# Nanobody design review: a DUF6916 domain-containing protein

The target is a DUF6916 domain-containing protein from a Pseudomonadota bacterium.

Target sequence: MIDQLQKNSFEPHLHTIFTIHPEGVEEPVEVTLVEVVGSESKAMTQFSALFKAAAGVFLPQGTYRIGHKQMGKHDLFLVPVVDTEGGADPLYQAAFSRLNNTNDKK

Starting nanobody, numbered sequentially along the chain: QVQLQESGGGLVQAGGSLRLSCAASEHISSFNAMGWFRQAPGKEREFVAAINSSVGITYYADSVKGRFTISRDNAKRTQYLQMSSLKPEDTAVYYCAAIAPSRIRLTAERVDYWGQGTQVTVSS

A model of the two together, with the target as the first chain:
């Protein structure tokens, strides 16, 4: 089980290509990791990763299998988000928020 | 059968405005995305604007940003293209376009549903 994605899992791969595999017969979608923000503490992990797709790509909100040459395959929940800088390319956010291990059992 | 029907085209002087409408036979939420393409004589059909169905985020070609606005009225099953500050180079046949829920690409080669087109002519 790969259930331990952290901010530093993504940071080395900024500006690299990830491949999204939508269900069905659609061709895979290449996206670029353009931003990782947030923090991880002893008590909590809270961060987000932002992916940019080519113009004309419209992924509905949902969980997708995402692959990367170094990180392997992961299922990520992606949400379309507005580009506050006004760019034309679609943006998708994966957000991570969890209590860390010692606090989850209570 | 999905049907898309454009209206609102016509002749307008440079600097003028037009509002195009595209009525769909299905509720707009039945599409993953809708948009507009245009084709000038002798040119390939090019992307103009799009709106995703789920959250209503809009996207524009660089050539029309700040001048055109795409919007929708789900109750009327209609999307709109408000065109302002029109230029002679905006002269084209404008096509309403949509993709099915299983399709993720709104490109000229991947559009599932096209309207028949409406002519927009911008005179100098």
């Amino acid at each position: 089980m790969i259930d331990q994605l952290q901010k530093n899992s993504f940071e080395p791969h900024l500006h690299t290509i990830f491949t999204i595999h939508p269900e069905g017969v659609e061709e895979p979608v290449e996206v670029t990791l353009v931003e990782v923000v947030g923090s991880e503490s002893k008590a909590m992990t809270q961060f987000s990763a932002l992916f940019k797709a080519a113009a004309g790509v419209f992924l509905p909100q949902g969980t997708y299998r995402i692959g990367h040459k170094q990180m392997g395959k992961h299922d990520l929940f992606l949400v379309p988000v507005v580009d506050t800088e006004g760019g034309a390319d679609p943006l998708y956010q994966a957000a991570f928020s969890r209590l860390n291990n010692t606090n989850d059992k209570k | 059968q999905v049907q898309l029907q454009e209206s609102g085209g016509g002749l307008v002087q440079a600097g003028g405005s037009l509002r195009l409408s595209c009525a769909a036979s299905e509720h707009i939420s039945s599409f993953n995305a809708m948009g507009w393409f245009r084709q000038a004589p002798g040119k390939e059909r090019e992307f103009v604007a799009a709106i995703n169905s789920s959250v209503g985020i809009t996207y524009y070609a660089d050539s029309v940003k700040g001048r055109f606005t795409i919007s929708r009225d789900n109750a009327k099953r209609t999307q709109y293209l408000q065109m302002s500050s029109l230029k002679p180079e905006d002269t084209a046949v404008y096509y309403c376009a949509a993709i099915a829920p299983s399709r993720i690409r709104l490109t000229a080669e991947r559009v599932d549903y096209w309207g028949q087109g409406t002519q927009v002519t911008v005179s100098s």

All structures and binding outcomes here are computed predictions, not measurements.

## CDR3 and the target's Gly56–Leu59 loop

Trial 1 makes Ile28Leu + Arg105Tyr in the binder. Ile28, in CDR1, has no lasting target contact, while Arg105, in CDR3, hydrogen-bonds to the backbone of target Pro28. Predicted affinity rises, and this design becomes the current lead. Leu28 stays off the target, and Tyr105 rests against target Val57. That nonpolar contact is the likelier source of the gain, though the mutations are not separated.

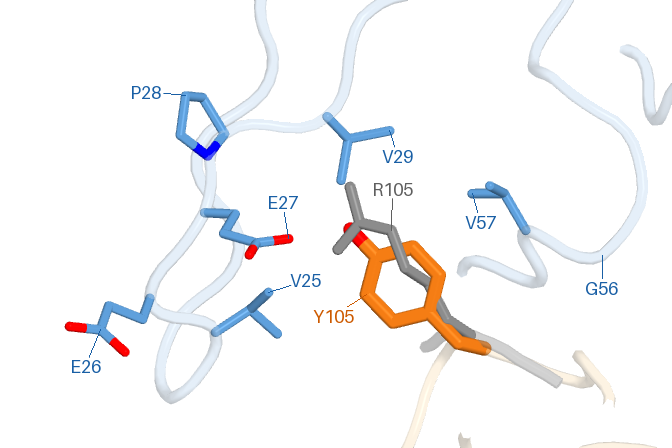
Arg105Tyr near target Pro28 and Val57, with the old side chain gray, the new one orange and target residues blue. Dashes in these pictures mark polar contacts in a single prediction; a bond that most other predictions lack is treated as absent in the text.

Trial 2 is Ser54Ala + Ile104Leu. Binder Ser54 makes no steady contact; Ile104 lies against target Val25, Phe58 and Leu59, with a backbone hydrogen bond to Phe58. Predicted binding is weaker, so the lead stands. Ala54 adds no contact. Leu104 keeps the hydrogen bond but trades packing on Phe58 for target Pro22, perhaps a poorer fit.

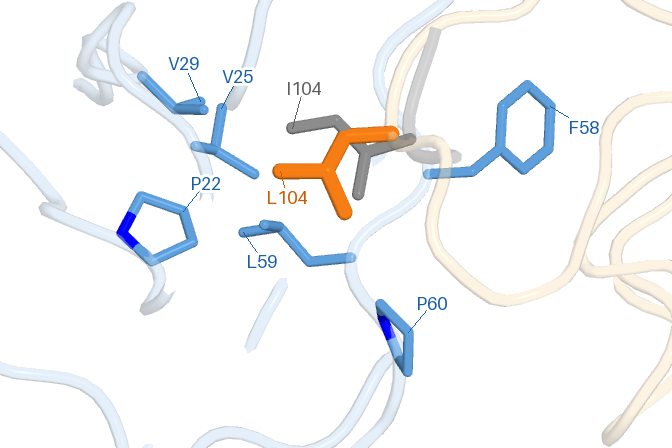
Ile104Leu among target Pro22, Val25, Phe58 and Leu59.

Trial 3 combines Leu106Arg + Arg110Leu. Binder Leu106 touches target Phe58 and forms a backbone hydrogen bond with target Gly56, while Arg110 makes a salt bridge with target Glu27. Predicted affinity falls sharply, and the pair is dropped. No reliable pose emerges. Putting a charge in a nonpolar contact or removing the salt bridge could each be responsible.

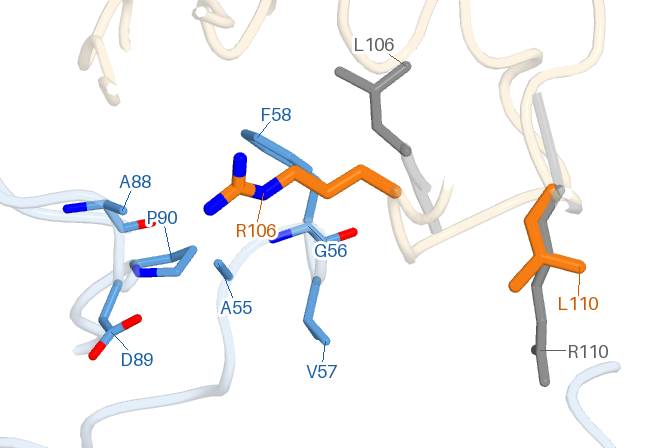
Leu106Arg + Arg110Leu overlaid on the earlier design's pose, near target Gly56, Val57 and Phe58.

Trial 4, Ile57Val + Leu106Ala, shortens both the binder's Ile57, which covers target Pro80, Val81 and Val82, and the leucine beside target Phe58. Predicted binding is much weaker, and neither mutation is kept. The binder's placement becomes uncertain, plausibly because the smaller side chains leave nonpolar surface uncovered.

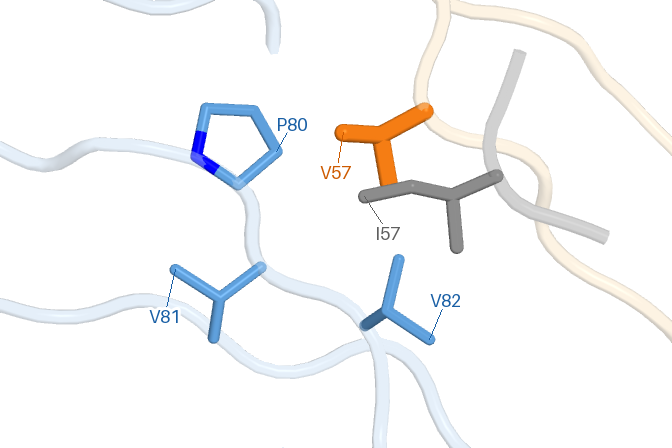
Ile57Val beside target Pro80, Val81 and Val82.

## CDR2 and the surface around target Phe58 and Pro80

Trial 5 tests Val55Thr, at a binder residue that only grazes target Pro80. Predicted affinity rises, making this the current lead. Thr55 settles against Pro80. Elsewhere, binder Tyr60 gains a backbone hydrogen bond with target Ala88, while binder Lys65 loses its bond to the backbone of target Gly86. Threonine is about the size of valine but more polar, which may suit this edge of the interface and let the loop sit closer.

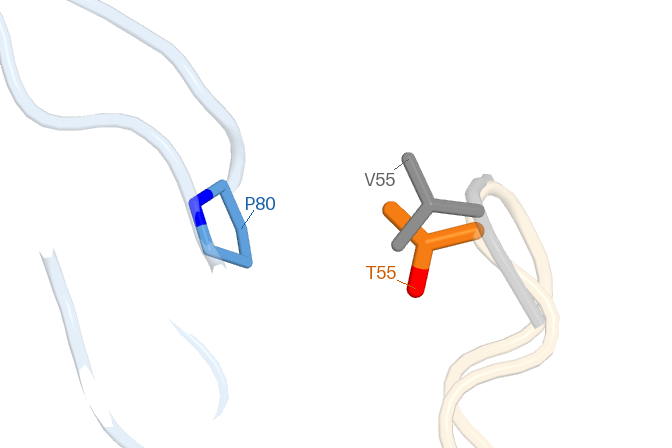
Val55Thr next to target Pro80.

In trial 6, Asn52Ser shortens a binder side chain lying against target Phe58. Predicted binding weakens, and Asn52 stays. Serine still reaches Phe58, but binder Tyr59 and Tyr60 both lose their contacts with target Ala88. Asparagine may therefore help position the neighbouring stretch of the binder.

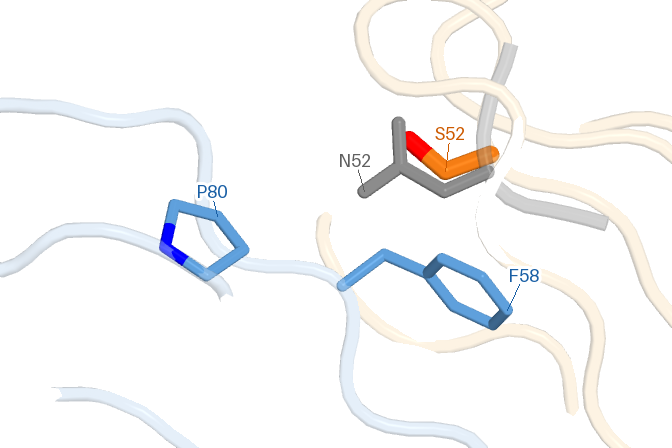
Asn52Ser with target Phe58 and Pro80.

Trial 7 makes Asn52Ile + Tyr59Ile. Both original binder residues touch target Phe58, and Tyr59 also spans target Ala88, Asp89 and Pro90. The fall in predicted affinity is large, leaving the lead unchanged. The complex cannot be modelled with confidence. Isoleucine probably cannot cover what the tyrosine ring does, though losing Asn52 may also contribute.

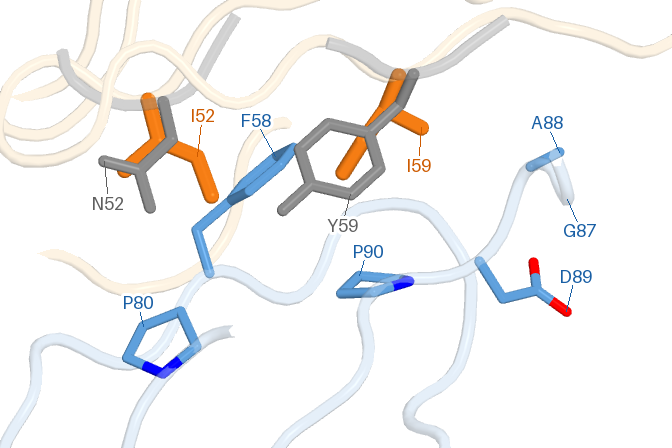
Asn52Ile + Tyr59Ile near target Phe58, Ala88, Asp89 and Pro90.

Trial 8 is Ser54Ala + Ala100Pro, at binder positions in CDR2 and CDR3 that have no persistent target contact. Predicted binding is stronger, and the pair enters the current lead. Neither new residue engages the target, so contacts do not explain the gain; proline might stiffen CDR3. The presence of Ser54Ala here also hints that Ile104Leu was the liability in trial 2.

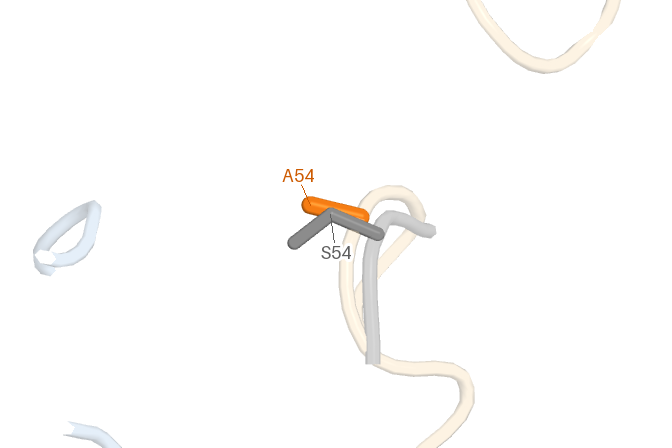
Ser54Ala, with no target residue close enough to draw.

Trial 9, Ala33His + Ala50Ile, enlarges two binder alanines that sit against target Phe58. Predicted affinity falls steeply, so both alanines remain. No dependable pose is found. Their small methyl groups probably leave room for the phenyl ring, which either replacement could crowd.

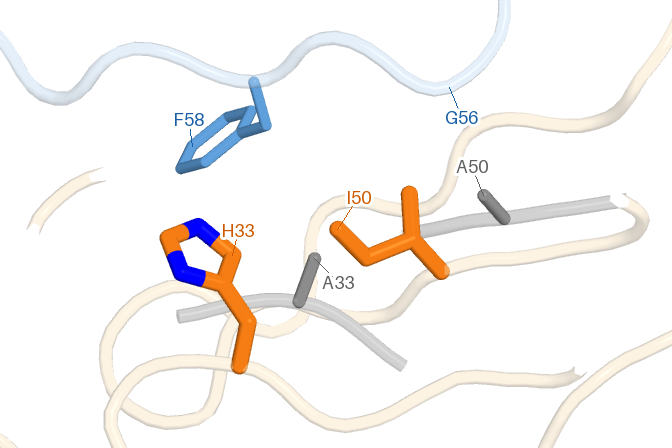
Ala33His + Ala50Ile near target Gly56 and Phe58.

Trial 10 pairs Ile57Phe + Tyr59Ser. Binder Ile57 covers target Pro80 to Val82, and Tyr59 bridges target Phe58 and Ala88 to Pro90. Predicted binding is far weaker, and the lead holds. With the pose unresolved, the cause is uncertain: serine gives up a broad aromatic surface, and phenylalanine may be too bulky for its site.

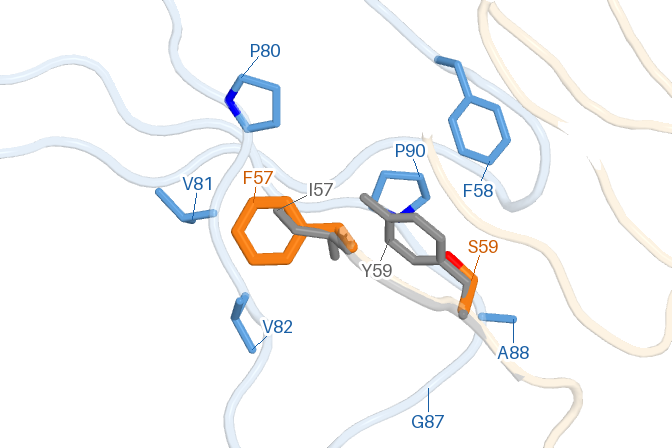
Ile57Phe + Tyr59Ser overlaid on the earlier design's pose, near target Phe58, Pro80 to Val82, and Pro90.

## CDR3 side chains and the flanking CDR2 contacts

Trial 11, Tyr105Ser, replaces the binder ring that rests on target Val57. Predicted affinity falls sharply, and Tyr105 is retained. Serine only brushes target Gly56, and binder Tyr60 loses a backbone hydrogen bond that the lead makes with target Gly87. As a single mutation, this shows that the tyrosine matters to the prediction, most likely by covering Val57.

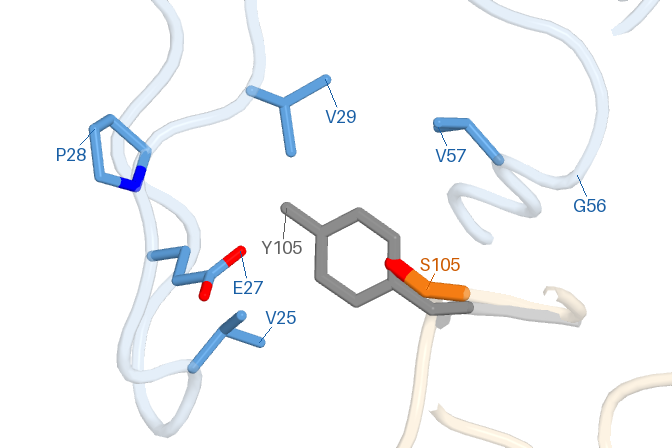
Tyr105Ser near target Pro28, Gly56 and Val57.

Trial 12 tests Tyr105Arg + Leu106Phe, at the binder residues touching target Val57 and Phe58, respectively. Predicted binding is weaker, and the pair is set aside. Arg105 forms a salt bridge with target Glu26 and hydrogen-bonds to the backbone of target Glu27 and Pro28. Phe106 keeps the leucine's contacts and adds packing on target Gly56. However, the Val57 contact disappears, and binder Tyr59 and Tyr60 lose contacts along target Gly87 to Asp89. The new polar bonds apparently do not compensate.

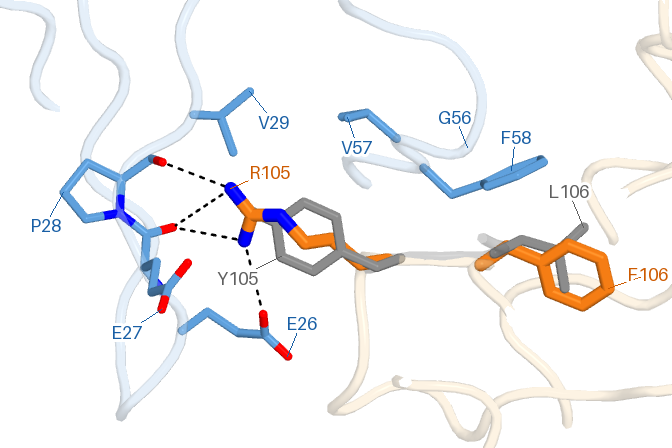
Tyr105Arg + Leu106Phe beside target Glu26 to Pro28 and Gly56 to Phe58.

Trial 13 makes Ile51Asn + Leu106Trp. Binder Ile51 scarcely meets target Phe58, whereas Leu106 packs against it and bonds to the backbone of target Gly56. Predicted affinity falls a long way, and both mutations are discarded. There is no trustworthy pose to inspect. Tryptophan may be too large, or asparagine may unsettle the base of CDR2.

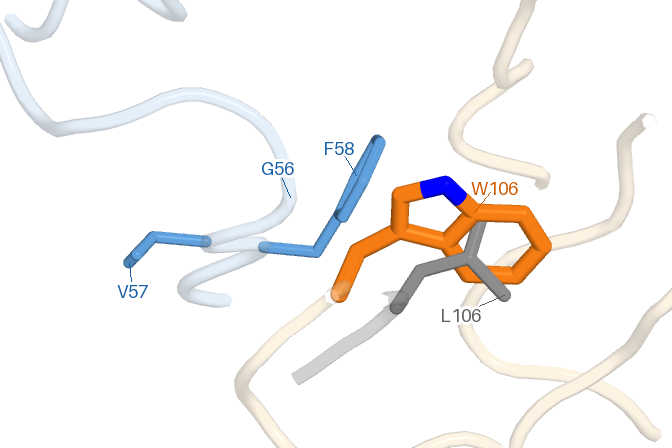
Leu106Trp overlaid on the earlier design's pose, beside target Gly56, Val57 and Phe58.

Trial 14 is Ile104Phe + Arg110His, changing the binder's contact with target Val25, Phe58 and Leu59 and its salt bridge to target Glu27. Predicted binding is much weaker, so the lead stays. Phe104 reaches target Pro22 and Pro60 but stops packing on Phe58, and binder Tyr60 loses its bond to target Gly87. His110, shorter than arginine and mostly uncharged, hardly reaches Glu27. Either mutation could account for the loss.

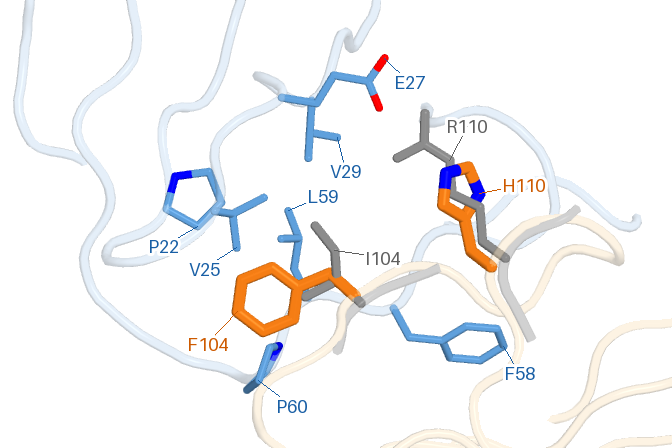
Ile104Phe + Arg110His with target Pro22, Val25, Glu27, Phe58 and Pro60.

Trial 15 combines Asn52Leu + Ile104Tyr. Both original binder residues touch target Phe58, and Ile104 also meets target Val25 and Leu59. Predicted affinity falls heavily, and neither is carried forward. Leu52 still touches Phe58, and Tyr104 adds target Pro22 and Pro60 to the isoleucine's contacts. Other contacts appear too, but binder Thr55 leaves target Pro80, and binder Tyr59 leaves target Ala88 and Asp89. The binder seems to shift at the expense of CDR2.

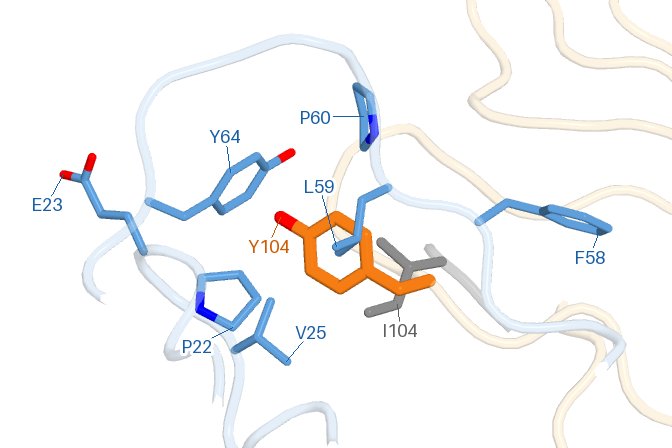
Ile104Tyr among target Pro22, Val25, Phe58, Leu59 and Pro60.

Trial 16 makes Thr55Phe + Leu106Pro. Binder Thr55 rests on target Pro80, while Leu106 contacts target Gly56 and Phe58. Predicted binding is far weaker, and the lead is unchanged. The binder has no well-defined placement. Proline lacks the backbone NH that may be needed to bond with Gly56, and phenylalanine could crowd Pro80.

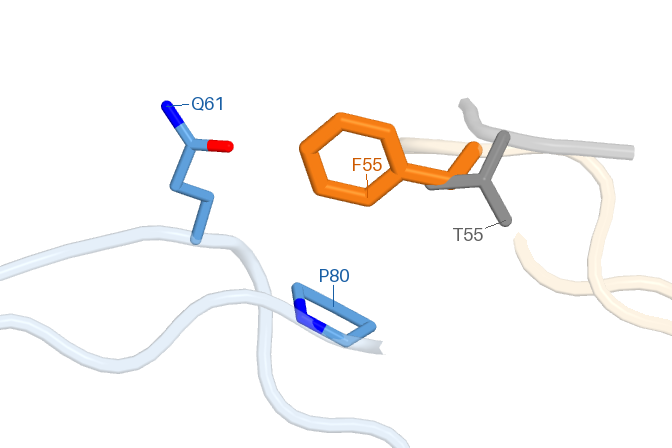
Thr55Phe near target Gln61 and Pro80.

## The resulting interface

The best design is the lead from trial 8, carrying Ile28Leu + Ser54Ala + Val55Thr + Ala100Pro + Arg105Tyr. Its predicted binding is much stronger than the starting nanobody's, and its interface is modelled with confidence.

Final sequence: QVQLQESGGGLVQAGGSLRLSCAASEHLSSFNAMGWFRQAPGKEREFVAAINSATGITYYADSVKGRFTISRDNAKRTQYLQMSSLKPEDTAVYYCAAIPPSRIYLTAERVDYWGQGTQVTVSS

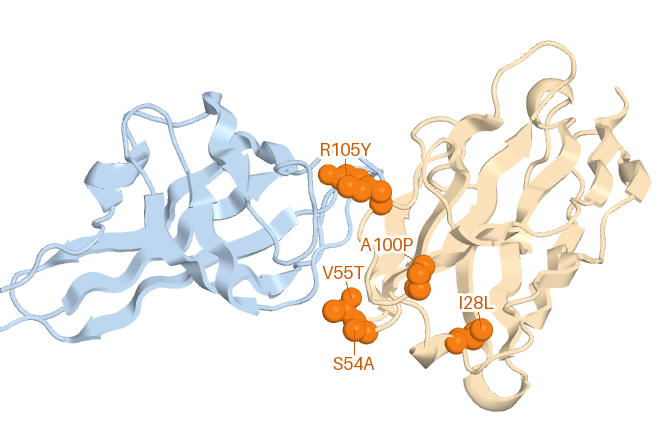
The final complex, with the target pale blue, the binder pale orange and side chains that differ from the start as orange spheres.

The predictions favor a close-fitting pocket around target Phe58: small residues at binder positions 33 and 50, asparagine at 52, and medium aliphatic side chains at Ile104 and Leu106. Hydrogen bonds from binder Asn32, Ile104 and Leu106 hold the backbone of that target loop.

Around this pocket, they favor binder Tyr105 on target Val57, Thr55 and Ile57 on the target's Pro80 patch, and the ring of Tyr59 across target Ala88 to Pro90. Binder Tyr60 adds backbone bonds nearby, and Arg110 supplies a positive partner for target Glu27. Single mutations support the choices at 52, 55 and 105; the other side-chain preferences rest on paired mutations.

The predictions argue against crowding Phe58, shrinking Tyr59 or Tyr105, replacing Leu106 or removing the charge at 110. Extra CDR3 contacts are also a poor trade when they come with a looser CDR2 grip on the target's Ala88 loop.